Client: The target is a Leptospira protein annotated as polyketide cyclase/dehydrase and lipid transport: MSKTKNTKHISVTIPVAQKVAYEYLSEPKYFPEWASGLCKSISPLGNGEWSIDSPMGQLTAKFTDTNPYGILDHYVIFSPENISYNPLRIIENGEGSELIFTLFQTEGMTPEKFEEDSDWIKKDLEELKGILINKFAH

My starting antibody Fv is: VH: QITLKESGPTLVKPTQTLTLTCTFSGFSLSSKDDIISWIRQPPGKALEWLASIFSNDLKLNNPSLKSRLTVTKDTSKNQVVLTMTNMDPVDTATYYCARGHLHPGLYFSLDIWGQGTLVTVSS VL: DIQMTQSPSSLSTSVGDRVTITCRASQDVTYILAWYQQKPGKAPKLLIYAADLLESGVASRFSGSGSGTDFTFTISSLQPEDVATYFCQQNFLQQVTFGQGTKLEIK

Co-folded model of the target and the binder:
């Protein structure tokens, strides 16, 4: 077993200032608005955890605390043995921003399925870009 | 090299309970990326989703049928079992099991299907 | 419940022709839509996922487009082996539903 996994960085350029986008994306209460395929509603559980209503039922999410570095990393917990780490960053790109998701190839995933998951993530980021534009780009 | 095969009775009388087994190879239902779904197709009609079961034992059922459906798994045998109660002639269909690949964002597509088994419900 | 309505229900056309099949969702499903091919006597085969992405190993003459409620499946140049029934499918909001199918035949 390799000590590192194959990785893809998927990104989208957004004509919304990084600070504005970060303030919106970093608040767990807005998660259902931009991760609507995953999360219909969200409520706090305490200790940095949140209950989310998902298409697969109740799941637990953990979010990174508000920070000055554009870190939006979060975890989605399917079970103690199945935790999805979602590295997400937003950085400045001129007057706009660059939103970056890092995808790891899980054990047993074929290269073809890894590429397909990358393509899904790109579509998710393009959808999120549209939401940010509609809310904040004027 | 991933395969799925449905097995069980091909003829069932009205009111009886149908039990079908999906036996699969080339993957383990212990991965968070894999799910097993049951789908049926009455002769000449549309596909109808019945149920899905995930590696963490989460289950999704078609709401119109959920009182009649039970889905279970046995990971040691690479099997998923569908039980459907109170069969009626309108339930005559080809029954498929299929693997769903779980994509980020918790959507899935049914990328590998078994050959299907025709179940006839008649007196 | 999300209903998927396909059009047309059947289609007969010639080898080499462009084929277009549509699928309409009763509510917004974003891009969470797949297209399947089912040849006579066989199980369905996944062709298109995420509305417009080609499944690995599927011929490039097949394509999909659309988002929201209106989706289109296209075969750019019909081949004899494409005789089949084609289905759309969505799995948004824990509701997996299929279109009623489009039976494609060659004149």
């Amino acid at each position: 077993m390799s000590k590192t996994k194959n990785t893809k960085h998927i990104s989208v350029t957004i004509p919304v200032a990084q600070k504005v986008a970060y303030e919106y994306l970093s608040e767990p209460k807005y998660f259902p608005e931009w991760a609507s395929g995953l999360c219909k509603s969200i409520s706090p559980l305490g200790n940095g955890e949140w209950s989310i209503d998902s298409p697969m039922g109740q799941l637990t999410a953990k979010f990174t605390d508000t920070n000055p570095y554009g870190i939006l990393d979060h975890y989605v917990i399917f079970s103690p043995e199945n935790i999805s780490y979602n590295p997400l960053r937003i950085i400045e790109n001129g007057e706009g921003s660059e939103l970056i998701f890092t995808l790891f190839q899980t054990e047993g995933m074929t290269p073809e399925k890894f590429e397909e998951d990358s393509d899904w993530i790109k579509k998710d980021l393009e959808e999120l870009k549209g939401i940010l534009i509609n809310k904040f780009a004027h | 090299q991933i395969t799925l095969k449905e097995s069980g009775p091909t003829l069932v009388k009205p009111t009886q309970t149908l039990t079908l087994t999906c036996t699969f190879s080339g993957f383990s239902l212990s991965s968070k990326d894999d799910i097993i779904s049951w789908i049926r197709q009455p002769p000449g009609k549309a596909l109808e989703w019945l149920a899905s079961i995930f590696s963490n034992d989460l289950k999704l059922n078609n709401p119109s049928l959920k009182s009649r459906l039970t889905v279970t798994k046995d990971t040691s045998k690479n099997q998923v079992v569908l039980t459907m109660t109170n069969m009626d002639p309108v339930d005559t269909a080809t029954y498929y099991c299929a693997r769903g690949h779980l994509h980020p964002g918790l959507y899935f597509s049914l990328d590998i299907w078994g050959q299907g088994t025709l179940v006839t419900v008649s007196s | 419940d999300i209903q998927m309505t396909q059009s047309p229900s059947s289609l007969s056309t010639s080898v080499g022709d462009r084929v277009t099949i549509t699928c309409r969702a009763s509510q917004d499903v974003t891009y969470i839509l797949a297209w399947y091919q089912q040849k006579p006597g066989k199980a369905p085969k996944l062709l298109i996922y995420a509305a417009d992405l080609l499944e690995s190993g599927v011929a490039s003459r097949f394509s999909g487009s659309g988002s929201g409620t209106d989706f289109t499946f296209t075969i750019s140049s019909l081949q004899p082996e494409d005789v089949a029934t084609y289905f759309c499918q969505q799995n948004f909001l824990q509701q997996v539903t299929f279109g009623q199918g489009t039976k494609l035949e060659i004149k």

How does it sit?

Consultant: Every structure and outcome here is a computed prediction, with no experiment behind it. Binder residues carry HC or LC for heavy or light chain, numbered sequentially along each; unprefixed residues are the target's.

The third HC loop and the LC meet a helical face running from K113 to E127, surrounding W120. HC F54, HC L58, HC L102 and HC L106 gather around M56, in a target loop.

Client: What does HC D33G/P104A do?

Consultant: HC D33 hydrogen-bonds to T106, and HC P104 rests on D117 and I121. The pair comes out behind in the prediction. Glycine makes no steady contact and alanine only grazes L38; either loss could be responsible.

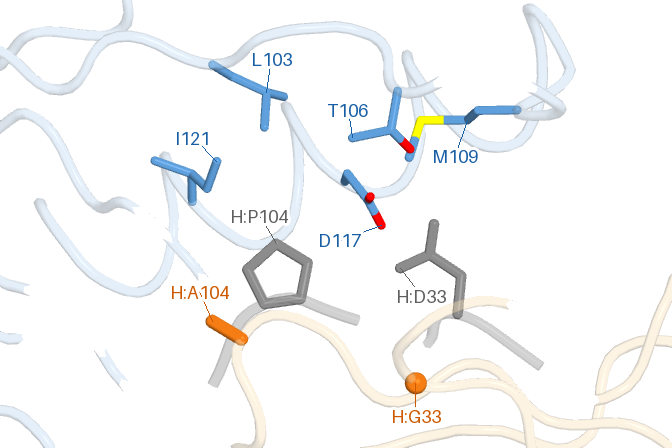
HC D33G/P104A near T106, D117 and I121, with old side chains gray, new ones orange and target residues blue. In every panel, a dashed line is a polar contact in that particular model; the text counts only contacts that most of the models share.

Client: And LC Y31K/S56K/Q94F?

Consultant: LC Y31 contacts W120, K123 and D124, LC S56 touches E112, and LC Q94 bonds to the S54 and P55 backbone. This step falls far behind. No reliable pose emerges, so contacts cannot explain why.

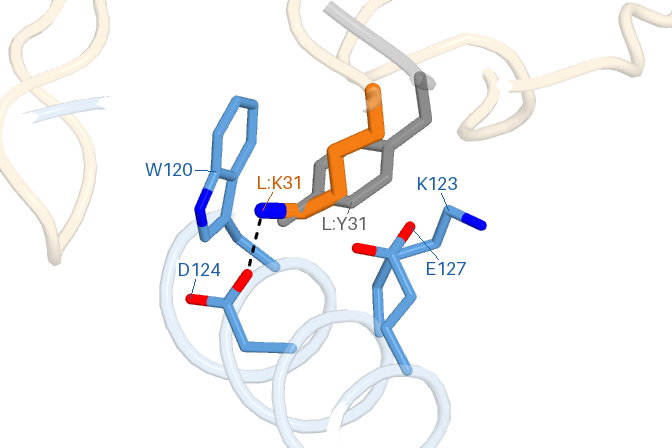
LC Y31K with W120, K123, D124 and E127.

Client: What about HC L102I/Y107E with LC L53D?

Consultant: HC L102 touches M56, HC Y107 meets G37 and W120, and LC L53 lies against D119 and K123. The prediction is about level, so the parent sequence stays. LC D53 gains a salt bridge to K123, but the new acids sit near D119 and D124, where repulsion may offset it.

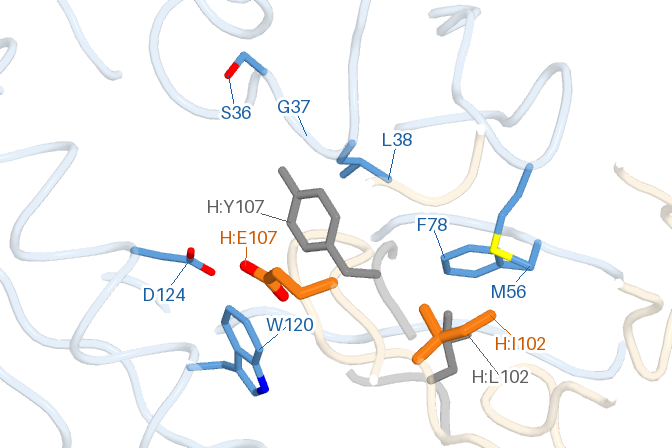
HC L102I/Y107E with M56, W120 and D124.

Client: And HC Y107H alone?

Consultant: The tyrosine bonds to G37's backbone and leans on W120. The result is roughly a tie, and is not kept. Histidine preserves both contacts, probably explaining the tolerance.

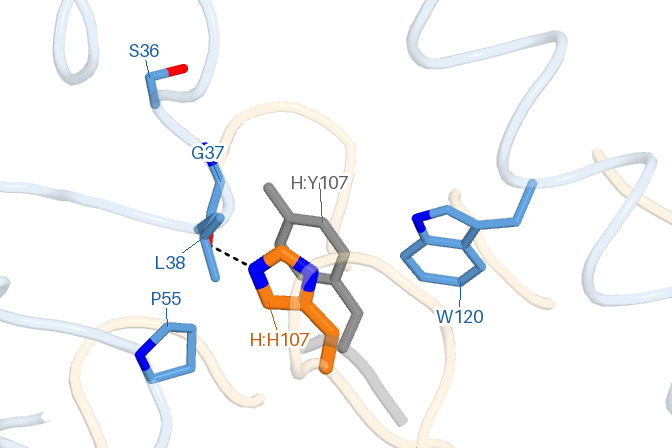
HC Y107H with G37, P55 and W120.

Client: Suppose HC Y107H comes with LC I32R/L93W?

Consultant: Like HC Y107, LC I32 touches W120; LC L93 has no steady partner. This comes out ahead and becomes the parent sequence. HC H107 stays on W120, LC R32 bonds to S36's backbone, and LC W93 spreads over L38 to K40 and D53 to P55. That added surface plausibly helps, though neither LC mutation is isolated.

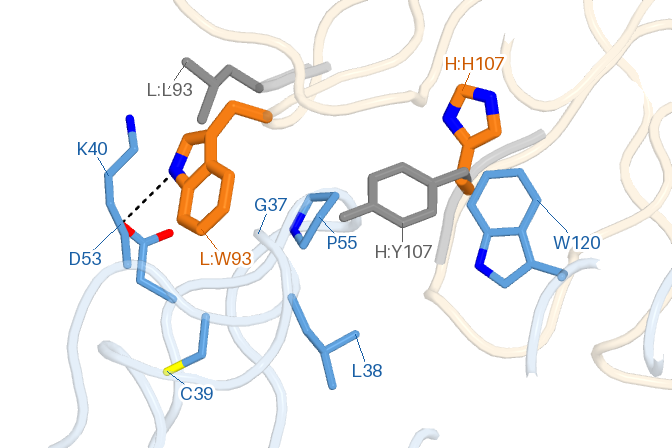
LC L93W and HC Y107H with L38, K40, P55 and W120.

Client: How about HC L102Y/G105W with LC T30R?

Consultant: HC L102 contacts M56 and F78, HC G105 skims L38, W120 and D124, and LC T30 has no steady contact. The prediction puts this far behind. Tyrosine loses M56, while tryptophan pushes against H74, F101, D124 and L125. Crowding may outweigh arginine's new salt bridge to E127.

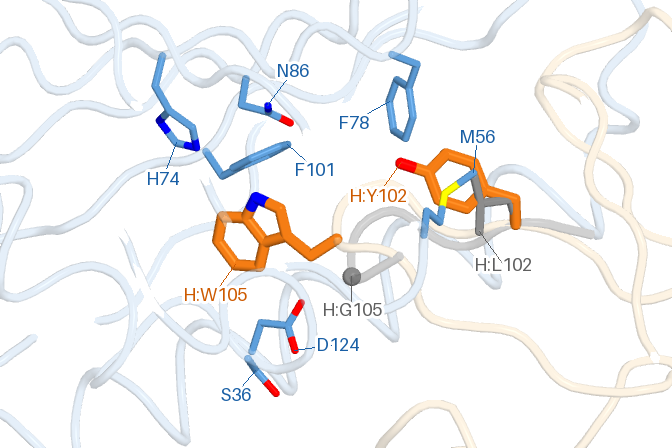
HC L102Y/G105W with M56, H74, F78 and F101.

Client: And HC H103M with LC E55N?

Consultant: HC H103 bonds to D117 and touches W120; LC E55 pairs with K113 but lies near E116. The design lands far behind. Methionine rests on E116 and W120, and asparagine merely brushes E116. Losing both polar links is the likely cost.

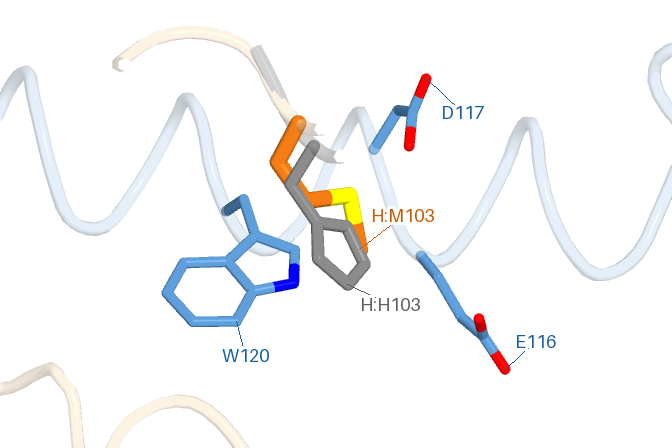
HC H103M with E116, D117 and W120.

Client: What happens with HC L58T/H101F?

Consultant: HC L58 now only grazes M56, L59 and F78, while HC H101 touches K113 and bonds to D117. The pair comes out ahead and is carried forward. Threonine settles on M56, phenylalanine keeps K113, and HC D33 gains a salt bridge to K113. A better fit at either site could account for it.

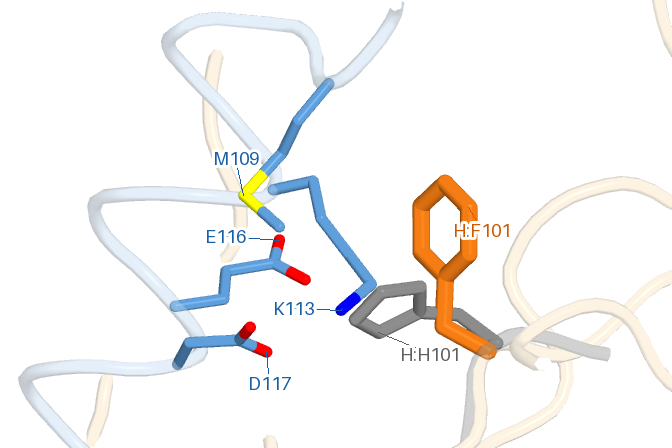
HC H101F with M109, K113 and D117.

Client: And LC E55K?

Consultant: The glutamate now sits near the like-charged E116 without its K113 partner. Lysine moves ahead in the prediction and joins the parent sequence. It forms a salt bridge with E116, apparently turning repulsion into attraction.

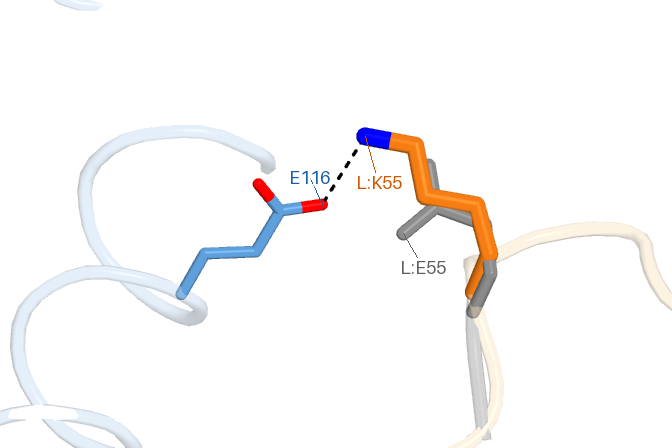
LC E55K with E116.

Client: What of HC G105H/H107L?

Consultant: HC G105 skims G37, L38 and D124; HC H107 touches W120 and bonds to D124. This drops far behind. The new histidine presses on A35, G37 and L38 and bonds to D124, while leucine retains only W120. Bulk at HC 105 or lost polarity at HC 107 may be the trouble.

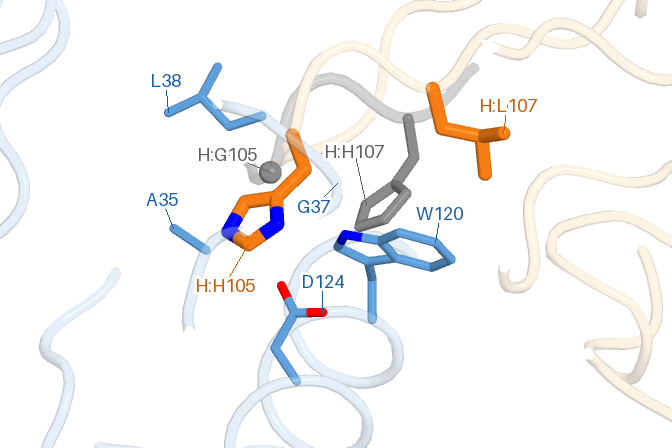
HC G105H/H107L with G37, L38, W120 and D124.

Client: And HC K32I/T58N with LC Y31H?

Consultant: HC K32 touches N82, HC T58 touches M56, and LC Y31 bonds to D124 and E127. It comes out about even and is not kept. Isoleucine reaches M56 and F78, and asparagine bonds to M56's backbone, perhaps compensating for histidine losing both bonds.

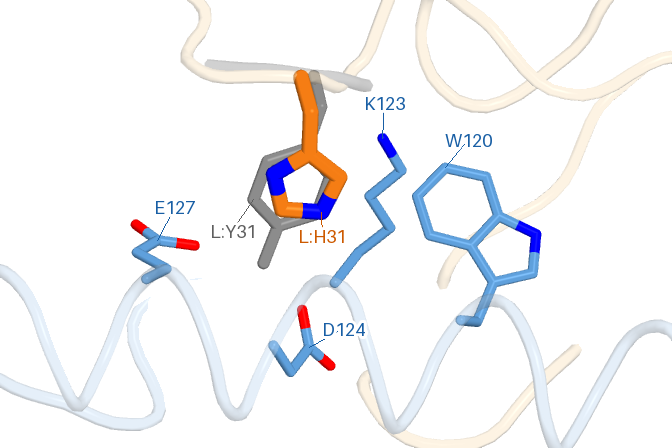
LC Y31H with W120, K123, D124 and E127.

Client: What if LC Y31H/Q94G accompanies HC L60I?

Consultant: LC Y31 holds those two acids, LC Q94 bonds to D53, S54 and P55, and HC L60 touches M56. The prediction hardly moves, and the parent sequence stands. Histidine keeps the D124 bond, isoleucine shifts to P55, and glycine just brushes P55. The glutamine's bonds seem dispensable here.

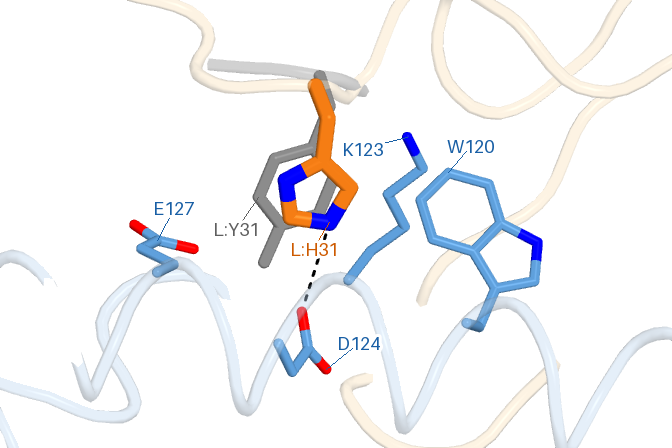
LC Y31H beside W120, K123, D124 and E127.

Client: How does HC F54R/G105N with LC W93F fare?

Consultant: HC F54 rests on M56, HC G105 makes glancing contacts, and LC W93 covers C39, K40 and D53 to P55. It runs level and is set aside. Arginine keeps M56, and phenylalanine touches only K40. Asparagine bonds to D124 and the G37 and L38 backbone, possibly repaying that lost surface.

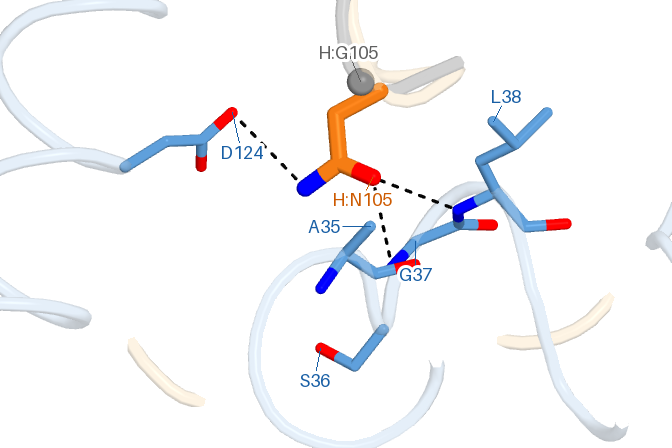
HC G105N with G37, L38 and D124.

Client: And HC D33N?

Consultant: The aspartate forms a salt bridge with K113. The outcome is essentially unchanged, so aspartate stays. Asparagine still lies against K113, suggesting the charge adds little.

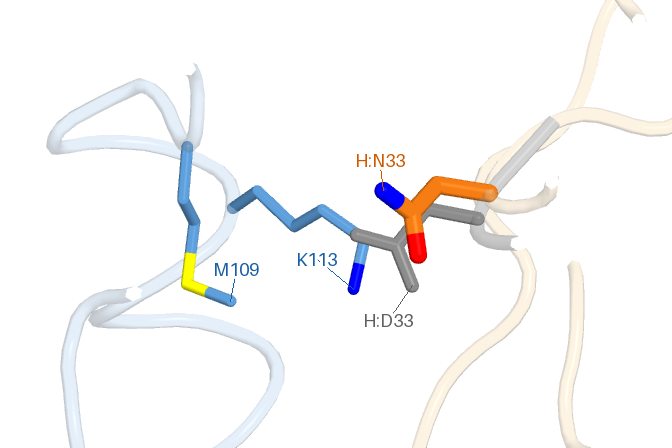
HC D33N with M109 and K113.

Client: What about HC K32F/F101L with LC T30S?

Consultant: HC K32 touches N82, HC F101 touches K113, and LC T30 grazes E127. The trio comes out ahead and becomes the parent sequence. HC F32 spans M56, F78 and N82, leucine keeps K113, and serine bonds to E127. An aromatic ring should suit that greasy patch, but no mutation earns sole credit.

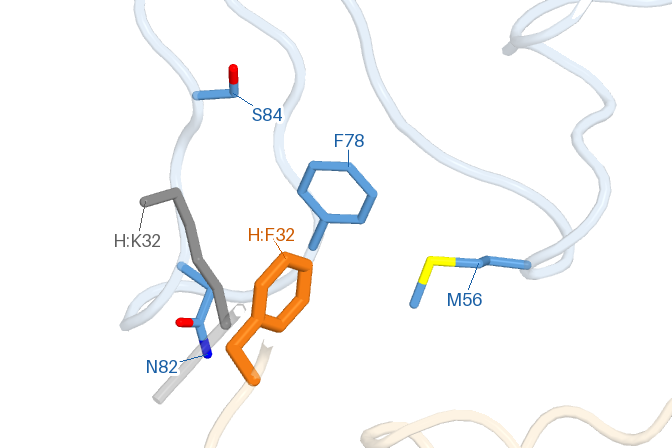
HC K32F with M56, F78 and N82.

Client: And HC F32L with LC Y31Q/K55R?

Consultant: HC F32 covers that patch, LC Y31 contacts W120, K123, D124 and E127, and LC K55 pairs with E116. The prediction leaves this far behind. Leucine loses M56 and glutamine keeps only K123. Arginine preserves the salt bridge, so the other two are likelier causes.

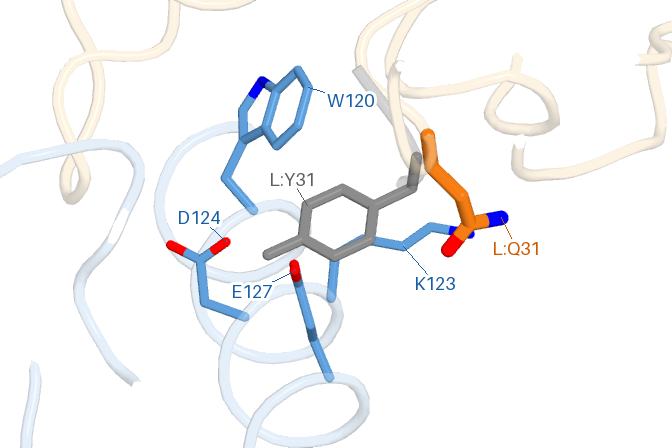
LC Y31Q with W120, K123, D124 and E127.

Client: What does HC P104A with LC Y31H give?

Consultant: HC P104 rests on D117 and I121, and LC Y31 bonds to D124 and E127. The pair comes out far behind. Alanine keeps both neighbors and histidine loses E127, which hardly explains so large a drop. Since LC Y31H is tolerated in other combinations, I suspect the loop needs proline's rigidity.

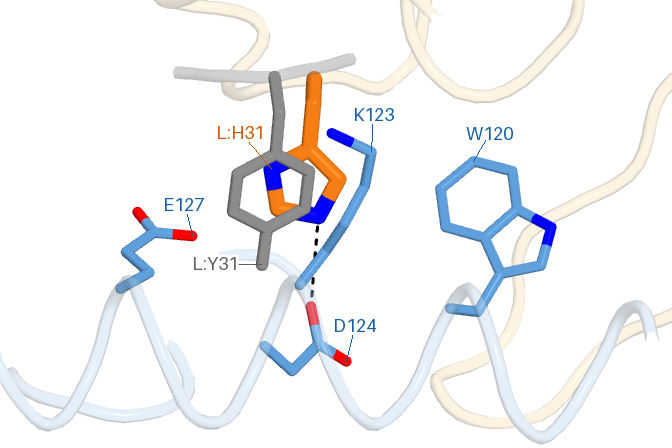
LC Y31H near W120, K123, D124 and E127.

Client: Which design is best overall?

Consultant: It carries HC K32F/L58T/H101L/Y107H and LC T30S/I32R/E55K/L93W, and comes out far ahead of the start, with a confidently predicted interface: VH: QITLKESGPTLVKPTQTLTLTCTFSGFSLSSFDDIISWIRQPPGKALEWLASIFSNDTKLNNPSLKSRLTVTKDTSKNQVVLTMTNMDPVDTATYYCARGLLHPGLHFSLDIWGQGTLVTVSS VL: DIQMTQSPSSLSTSVGDRVTITCRASQDVSYRLAWYQQKPGKAPKLLIYAADLLKSGVASRFSGSGSGTDFTFTISSLQPEDVATYFCQQNFWQQVTFGQGTKLEIK

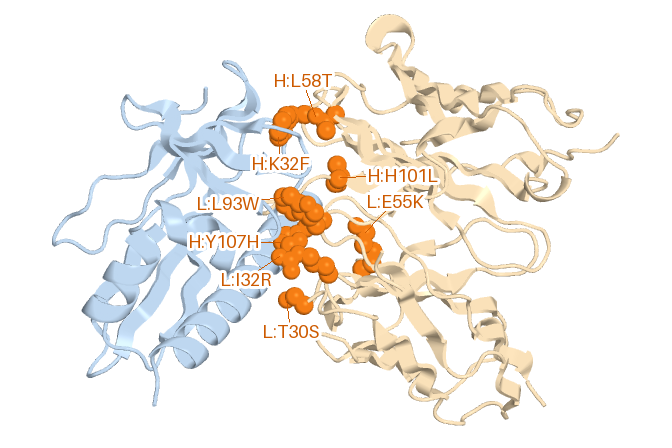
The final complex, with the target pale blue, the binder pale orange and changed side chains as orange spheres.

Client: What does this target want from a binder?

Consultant: Along the largely acidic helical face, the predictions favor rings that lie against W120 while hydrogen-bonding to nearby acids: HC H103, HC H107 and LC Y31. They also favor a positive charge at LC 55 facing E116, the only gain traced to a single mutation.

Around M56 and F78 they favor hydrophobic cover from HC F32, HC L102 and HC L106. A broad aromatic at LC 93, threonine at HC 58 and a nonpolar residue at HC 101 also feature in combinations that come out ahead.

They lean toward keeping HC P104, and glycine or asparagine at HC 105. The changes to avoid, each seen only alongside other mutations, are large rings at HC 105, lysine or glutamine at LC 31, and methionine at HC 103.